Researcher: The target is a bacterial pathogenicity locus protein, or possibly one domain of it: MSGQANNSGRPRAPRSPRNPQDLRTIPGVGPSLAKDLVDLGFCRVSQLQGADPEQMYRRLCALRGGHIDRCVLYVFRCAVYYAGSDEPDPALLRWWAWKDRLGPGRACTEVSR

The starting design is an 88-residue minibinder: GPYNLSPAVFARFRTEIEEMLAHIREAEAEGGEYSGSFYREDQIEFLQKQIIRALKNGEISKDEARQLLLILDPEEEDDLDEIIAALQ

Structure prediction before any mutation:
């Protein structure tokens, strides 16, 4: 008798969302972060286009009443980039690449200056 | 071509997994109500999807995928064979 468990259903294999507008298609967004996005008022990927990931993070901290893991901010930066890109750069679909990189925000990427 | 296994693909995945885990550990050390452990499963799911896609595309071998999945989630060793078999 092992406490394996299961789930008898599918094993822990990756779960591919069927709907490309499902929030869980976003890199690094699974059940927990999808709920965070829903609580912020987003239910589809396209709704993140033009959003400000810094504002999203501040709103989530306010909604939860305390400190939120900084990695959530990096996921939000990546998510806004993902939602606004037709052909995203694969290196920028790794949310940890957004630790030291400015998020897209509502303005276009700074060219320089 | 697409059938040539690349040590660079395996090494890139290993680096990405180790970097992601380091960021989760850093977040977990900060503590708080929504620490890194709050979303650890989300991040594991993300990288599992990437590894499985690379296996299906022939970019890495089954043995390489097993090694990466074990690095990603060492406590799921018994599930790795089921995950890989389900892709076969």
């Amino acid at each position: 008798m092992s406490g394996q468990a299961n789930n008898s259903g599918r094993p822990r294999a990756p779960r591919s969302p069927r709907n490309p507008q499902d929030l869980r298609t976003i890199p690094g967004v699974g059940p927990s972060l999808a709920k965070d996005l829903v609580d912020l008022g987003f239910c589809r990927v396209s709704q993140l286009q033009g959003a400000d990931p810094e504002q999203m993070y501040r709103r989530l901290c306010a909604l939860r009443g305390g400190h939120i893991d900084r990695c959530v901010l990096y996921v939000f930066r990546c998510a806004v980039y993902y939602a606004g890109s037709d052909e995203p750069d694969p290196a920028l679909l790794r949310w940890w690449a957004w630790k030291d990189r400015l998020g897209p925000g509502r303005a276009c990427t700074e060219v320089s200056r | 071509g697409p059938y040539n296994l690349s040590p660079a693909v395996f090494a890139r995945f290993r680096t990405e997994i180790e970097e992601m885990l380091a960021h989760i550990r850093e977040a977990e050390a900060e503590g708080g109500e929504y620490s890194g452990s709050f979303y650890r499963e989300d991040q594991i799911e993300f990288l599992q999807k990437q590894i499985i896609r690379a296996l299906k595309n022939g970019e890495i071998s089954k043995d390489e995928a097993r090694q990466l999945l074990l690095i990603l989630d060492p406590e799921e060793e018994d599930d790795l064979d089921e995950i890989i078999a389900a892709l076969q």

Where do they meet?

Modeller: The binder's first helix lies against target Arg94, Trp95, Trp96 and Lys99. Its second helix meets the target's Pro27 to Leu33 stretch, plus Cys71 and Val72, while the connecting loop reaches target Asp69. All structures and binding effects here are computed, and only experiments could confirm them.

Researcher: With the starting design as the current lead, what do Thr15Ala and Glu33Leu do to binding?

Modeller: Predicted binding is essentially unaltered, so neither is kept. Binder position 15, in the first helix, has no steady contact either way. In the loop, Leu33 gains packing against target Arg64 and a backbone hydrogen bond with target His67, while binder His23 loses touch with target Lys99.

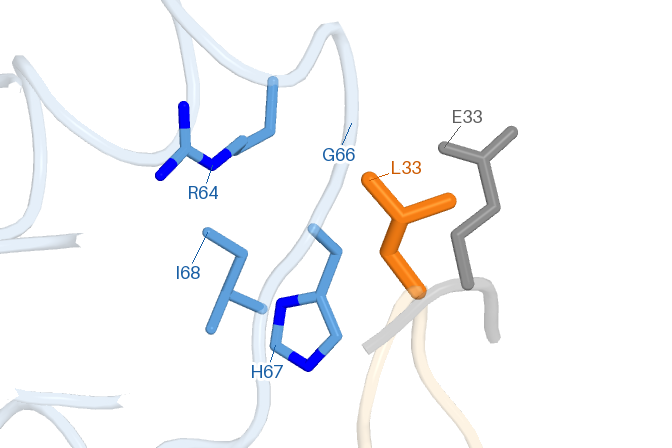
Glu33Leu is shown with the old side chain gray, the new one orange, and target Arg64, Gly66, His67 and Ile68 blue. The close-ups each come from a single predicted structure, whose polar contacts are dashed; a bond that most other predictions lack is treated as absent in the text.

Researcher: Would a design with Ala29Lys and Glu76Phe lose grip?

Modeller: No, its modelled grip stays about the same. Neither position engages the target before or after. The binder's His23 and Glu26 lose their contacts with target Lys99, suggesting that these are dispensable.

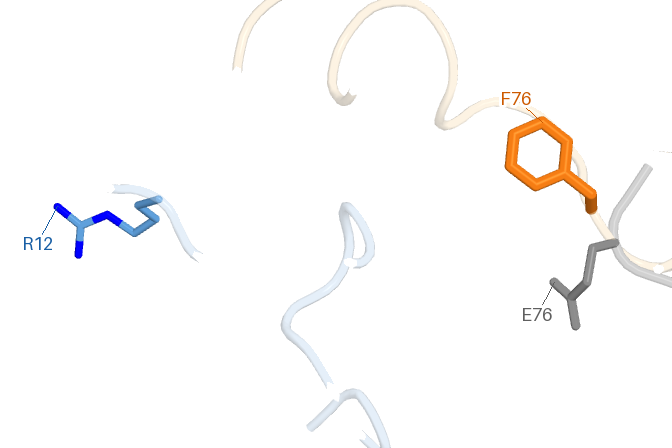
Glu76Phe is shown with target Arg12.

Researcher: Does Glu33Lys with Glu76Phe reduce affinity?

Modeller: No, expected affinity stays about as it is. Binder Lys33 hydrogen-bonds to the backbone of target Arg64 and His67 and rests against Ile68, while binder Phe76 remains unengaged. Again, extra contacts from this loop position bring no evident benefit.

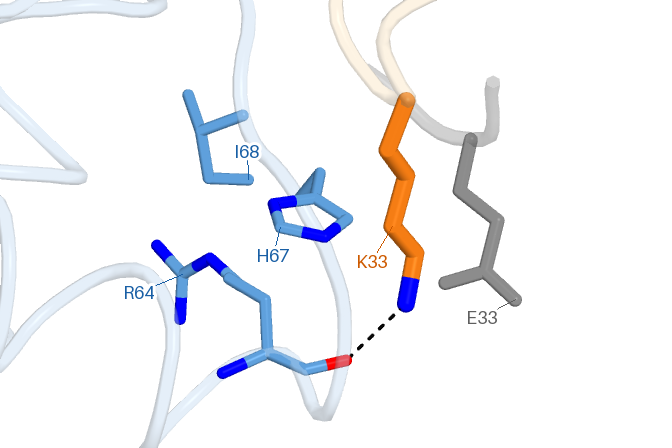
Glu33Lys is shown with target Arg64, His67 and Ile68.

Researcher: Where does Glu16Ile with Gln48Trp stand against the current lead?

Modeller: Roughly level in the predictions. Binder Ile16 still touches target Trp96 but gives up glutamate's packing and salt bridge with Arg94. Binder position 48 loses a faint contact with target Arg12. New hydrogen bonds elsewhere, including binder Tyr34 to target Asp36, may compensate.

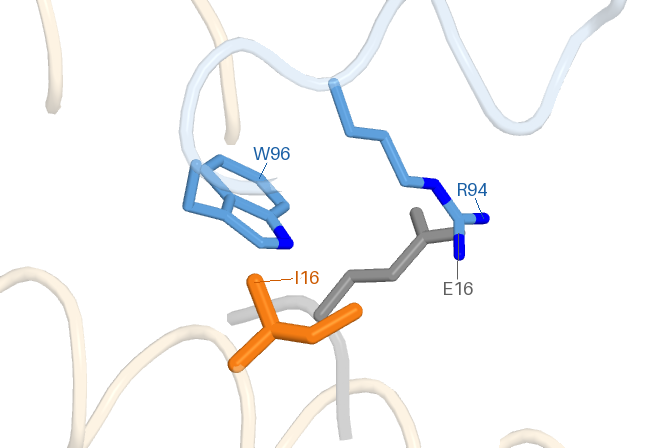
Glu16Ile is shown with target Arg94 and Trp96.

Researcher: Would Asp42His and Lys49Phe make the binder better?

Modeller: Probably not; predicted binding is far worse. In the second helix, Asp42 hydrogen-bonds to the backbone of target Gly30, Ser32 and Leu33, and binder Lys49 rests on target Pro14. The new design cannot be placed reliably. Histidine plausibly fails to replace a carboxylate gripping backbone NH groups, though either substitution could contribute.

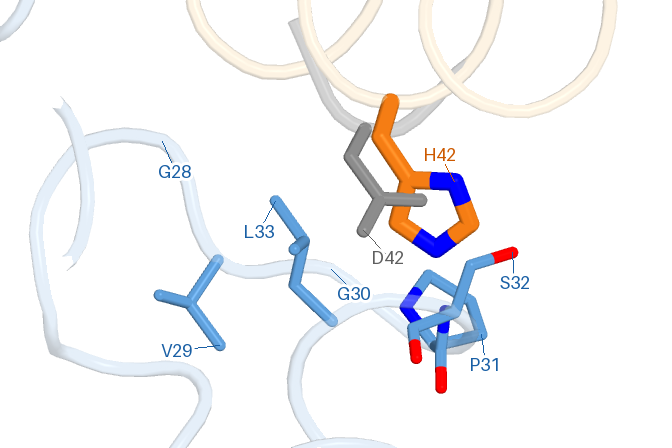
Asp42His is laid onto the current lead's pose beside target Gly28 through Leu33.

Researcher: How would you summarise the effect of Glu16Arg with Glu19Gln?

Modeller: Reduced binding is predicted, with no dependable bound structure. Binder Glu16 originally pairs with target Arg94, and binder Glu19 hydrogen-bonds to target Trp96. Facing one arginine with another may turn attraction into repulsion.

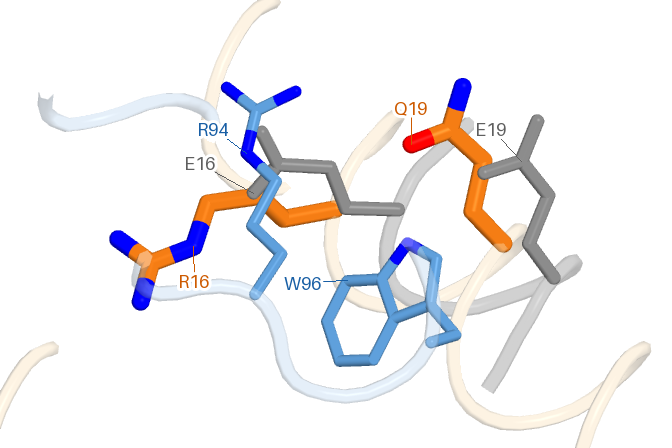
Glu16Arg and Glu19Gln are shown with target Arg94 and Trp96.

Researcher: If Glu16Arg comes with Ser35Ala instead, does the binder lose grip?

Modeller: Yes, its computed grip loosens, and its placement is again uncertain. Binder Ser35, in the loop, only grazes target Asp69, so suspicion falls on the arginine both designs share.

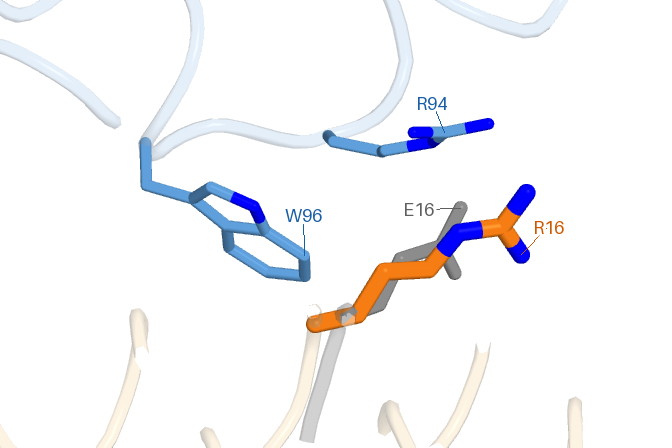
Glu16Arg is shown with target Arg94 and Trp96.

Researcher: Do Gln43Met and Gln48Val reduce affinity?

Modeller: No, they greatly raise predicted affinity, and this design becomes the current lead. In the second helix, Gln43 hydrogen-bonds to target Trp95 and the Gly28 backbone. Met43 instead nestles against target Cys71, Val72 and Trp95, with a backbone hydrogen bond to that tryptophan. A flexible, nonpolar side chain seems to suit this hydrophobic patch. Binder Val48 has no steady contact, making methionine the likelier cause, although the pair does not separate them.

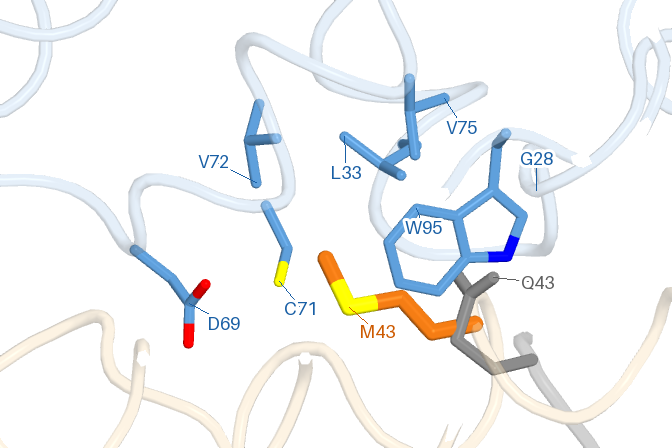
Gln43Met is shown with target residues including Gly28, Cys71, Val72 and Trp95.

Researcher: Where does a design with Glu41Trp and Asp42Trp stand?

Modeller: Far behind the current lead in predicted binding, with no trustworthy pose. Binder Glu41 had rested on target Pro31, beside the backbone held by binder Asp42. Two tryptophans probably crowd this spot, and neither supplies a carboxylate.

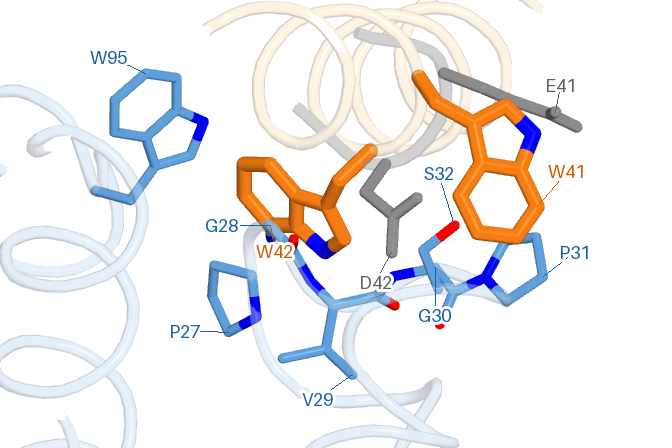
Glu41Trp and Asp42Trp are laid onto the current lead's pose near target Gly30, Pro31 and Ser32.

Researcher: Would Met43Gln with Glu76Asp be an improvement?

Modeller: Probably not; it is modelled as far worse. Binder Gln43 regains its hydrogen bond to target Gly28 but leaves Cys71 and Val72. Binder position 76 still makes no steady contact and Val48 is retained, strengthening the case for methionine's packing.

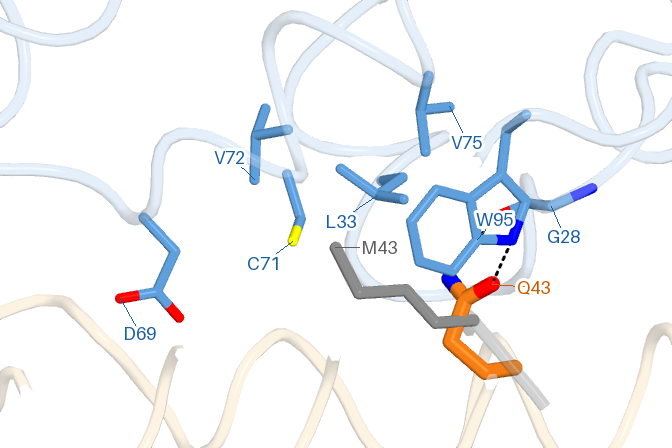
Met43Gln is shown with target residues including Gly28, Cys71, Val72 and Trp95.

Researcher: What is the binding consequence of Glu16Leu with Asp78Glu?

Modeller: Enhanced binding is predicted, and both join the current lead. Binder Glu16 by now only brushes target Arg94 and Trp96, whereas Leu16 packs against both. Isoleucine reached only the tryptophan, in an earlier background, so shape may matter alongside hydrophobicity. Binder position 78, in the fourth helix, has no steady contact either way.

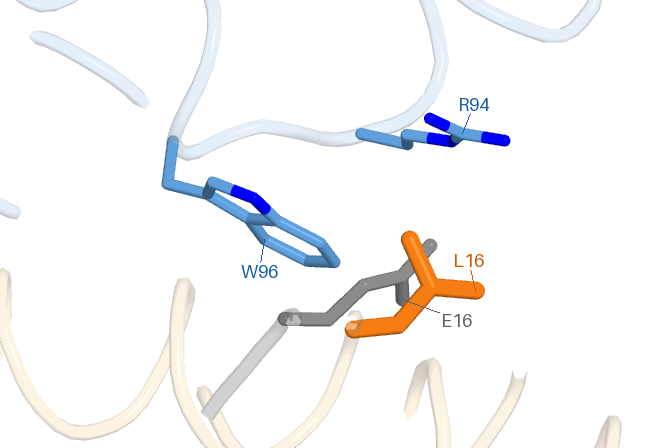
Glu16Leu is shown with target Arg94 and Trp96.

Researcher: Would Glu33Leu with Met43Gln loosen the grip?

Modeller: Yes, the predicted grip loosens sharply. Binder Leu33 picks up target Arg64, Gly66 and His67, but binder Gln43 again gives up target Cys71 and Val72. The binder's Tyr34 and Gly36 also lose their backbone hydrogen bonds to target Asp69. The added contacts apparently cannot cover these losses.

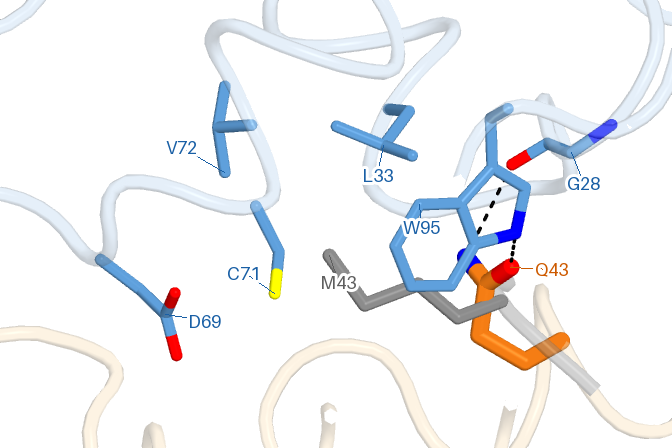
Met43Gln is shown with target residues including Asp69, Cys71, Val72 and Trp95.

Researcher: Does Leu16Glu with Glu76Phe lower affinity?

Modeller: Yes, computed affinity falls. Binder Glu16 touches target Arg94 and Trp96 and even forms a salt bridge with the arginine, so its contacts alone do not explain the drop. Binder Phe76 stays unengaged, while binder Asp79 loses target Pro11. Perhaps stripping water from glutamate costs more than the bridge repays.

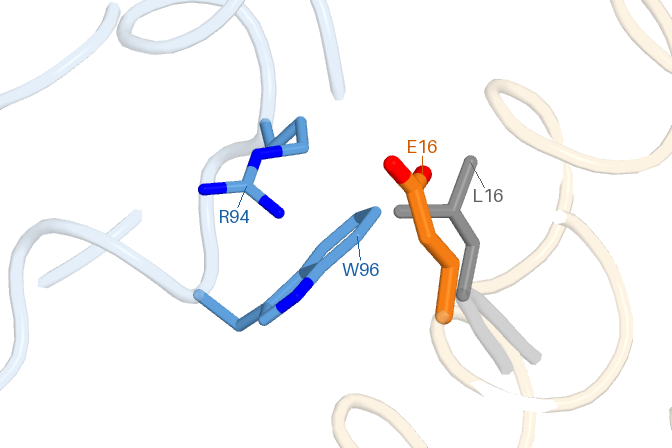
Leu16Glu is shown with target Arg94 and Trp96.

Researcher: How does Ser35Thr with Tyr39Arg compare with the current lead?

Modeller: It is predicted to fall behind. Tyr39, in the binder's second helix, lies against target Ser32, Leu33, Ile68 and Val72 and hydrogen-bonds to Asp36. Arginine forms a salt bridge with that aspartate, but loses target Ser32 and Ile68 and approaches the positive Arg64. Binder Thr35 has no steady contact, and the loop's backbone bonds to target Asp69 disappear. These losses and charge repulsion may outweigh the bridge.

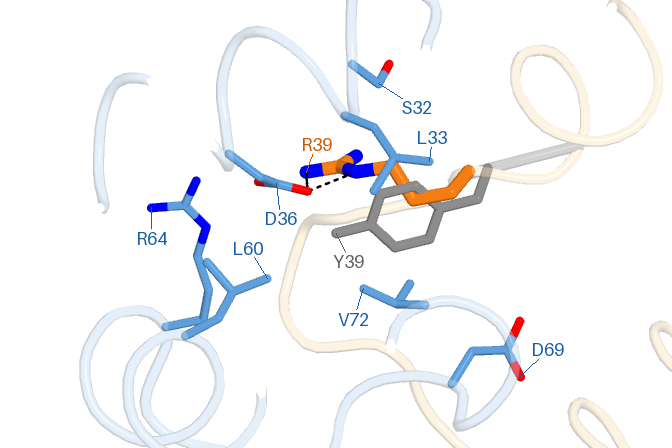
Tyr39Arg is shown with target residues including Leu33, Asp36, Arg64 and Val72.

Researcher: Would Asp42Tyr and Glu45Tyr improve the binder?

Modeller: Probably not; it looks far worse in the predictions and finds no convincing placement. The binder loses both the carboxylate that holds the target backbone and Glu45, which pairs with target Arg24 and touches Pro14. Bulky, neutral tyrosines seem poor replacements.

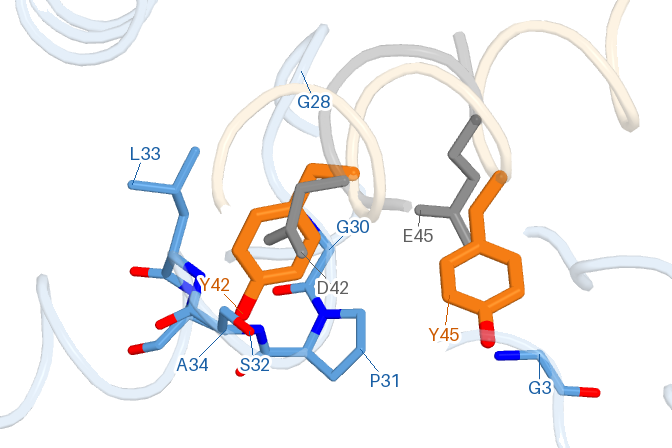
Asp42Tyr and Glu45Tyr are laid onto the current lead's pose near target Gly30 through Ala34.

Researcher: What do Glu26Asp and Glu82Leu mean for binding?

Modeller: Little change is expected, so the current lead stays. At binder position 26, the shorter aspartate reduces a salt bridge with target Lys99 to a glancing contact. In the fourth helix, Leu82 trades a bridge with target Arg10 for packing against Pro11. Neither bridge appears essential.

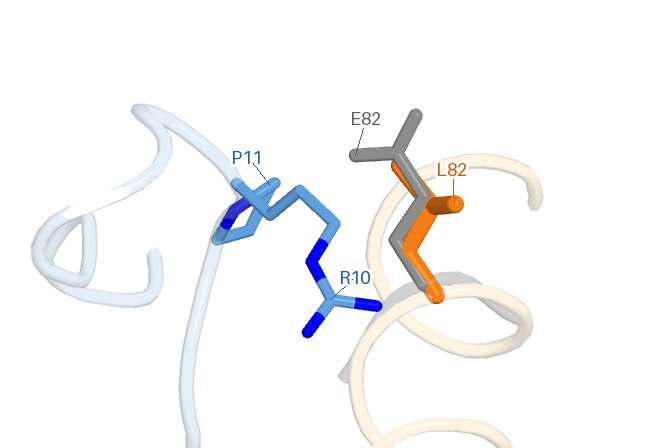
Glu82Leu is shown with target Arg10 and Pro11.

Researcher: Would a design with Glu30Thr and Gly36Arg lose grip?

Modeller: Yes, its modelled grip is far looser. Binder position 30 loses its hydrogen bond to target His67, and binder position 36 its backbone bond to target Asp69. The pose shifts, and binder Met43 loses target Val72 and the hydrogen bond to Trp95. The loop may need glycine's small size or flexibility, though the substitutions are not separated.

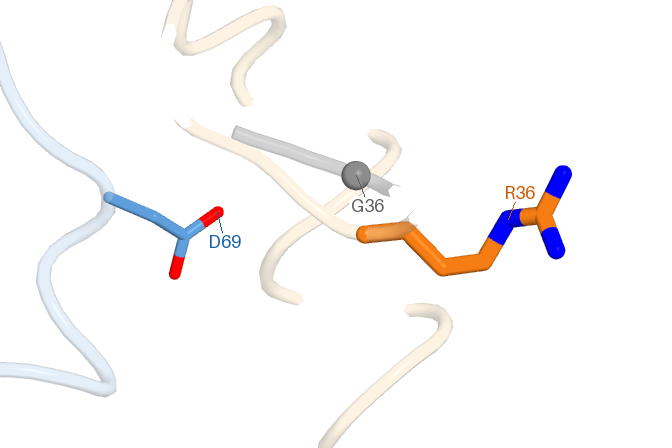
Gly36Arg is shown with target Asp69.

Researcher: Do Glu26Tyr and Asp42Glu reduce affinity?

Modeller: Yes, predicted affinity drops steeply, and no reliable pose emerges. Binder Glu26's bridge to target Lys99 has been lost before at little cost, which points to Asp42Glu. Glutamate keeps the charge, but its extra methylene probably misaligns the carboxylate with the target backbone.

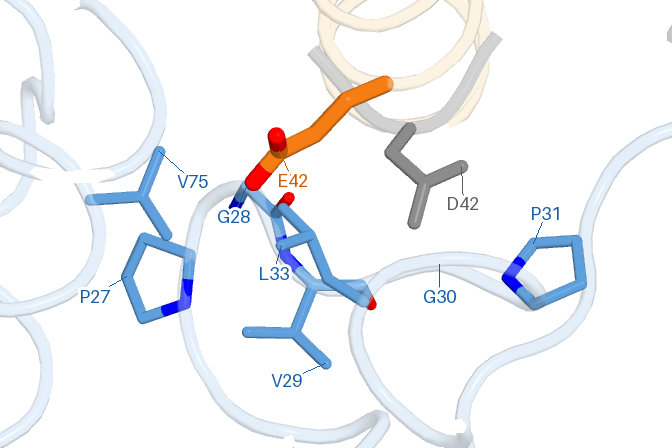
Asp42Glu is laid onto the current lead's pose near target Gly30, Pro31 and Leu33.

Researcher: Which design is best overall?

Modeller: The one carrying Glu16Leu, Gln43Met, Gln48Val and Asp78Glu, predicted to bind far better than the start: GPYNLSPAVFARFRTLIEEMLAHIREAEAEGGEYSGSFYREDMIEFLVKQIIRALKNGEISKDEARQLLLILDPEEEEDLDEIIAALQ

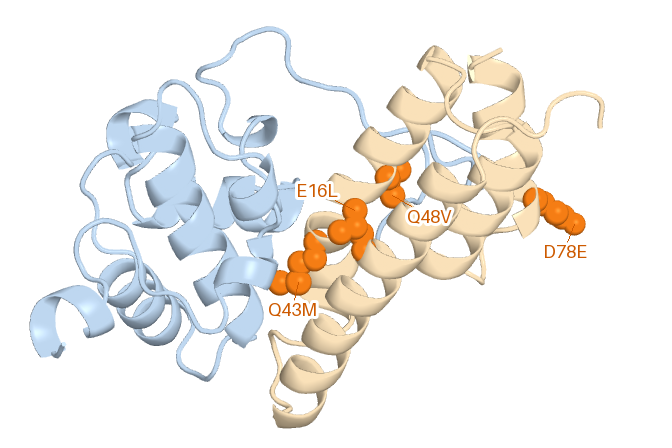
The final complex shows the target in pale blue and the binder in pale orange, with side chains that differ from the start as orange spheres.

Researcher: What does this target want from a binder?

Modeller: The predictions favor a second helix with three anchors: aspartate at 42 for the backbone of target Gly30, Ser32 and Leu33; methionine at 43 for target Cys71, Val72 and Trp95; and tyrosine at 39 for target Leu33, Asp36 and Ile68. They also favor leucine at binder position 16, against target Arg94 and Trp96, and glycine at binder position 36, beside target Asp69. The binder's Met20, Phe46 and Leu47 add nonpolar cover for the target's tryptophans, though they are never varied here.

They argue against resizing binder Asp42, returning position 43 to glutamine, or putting arginine at 16, 36 or 39. Extra contacts from binder position 33 and salt bridges from 26 and 82 seem to matter little. Because every design pairs two substitutions, these preferences remain inferences, best supported where different pairings agree, as at binder positions 16, 42 and 43.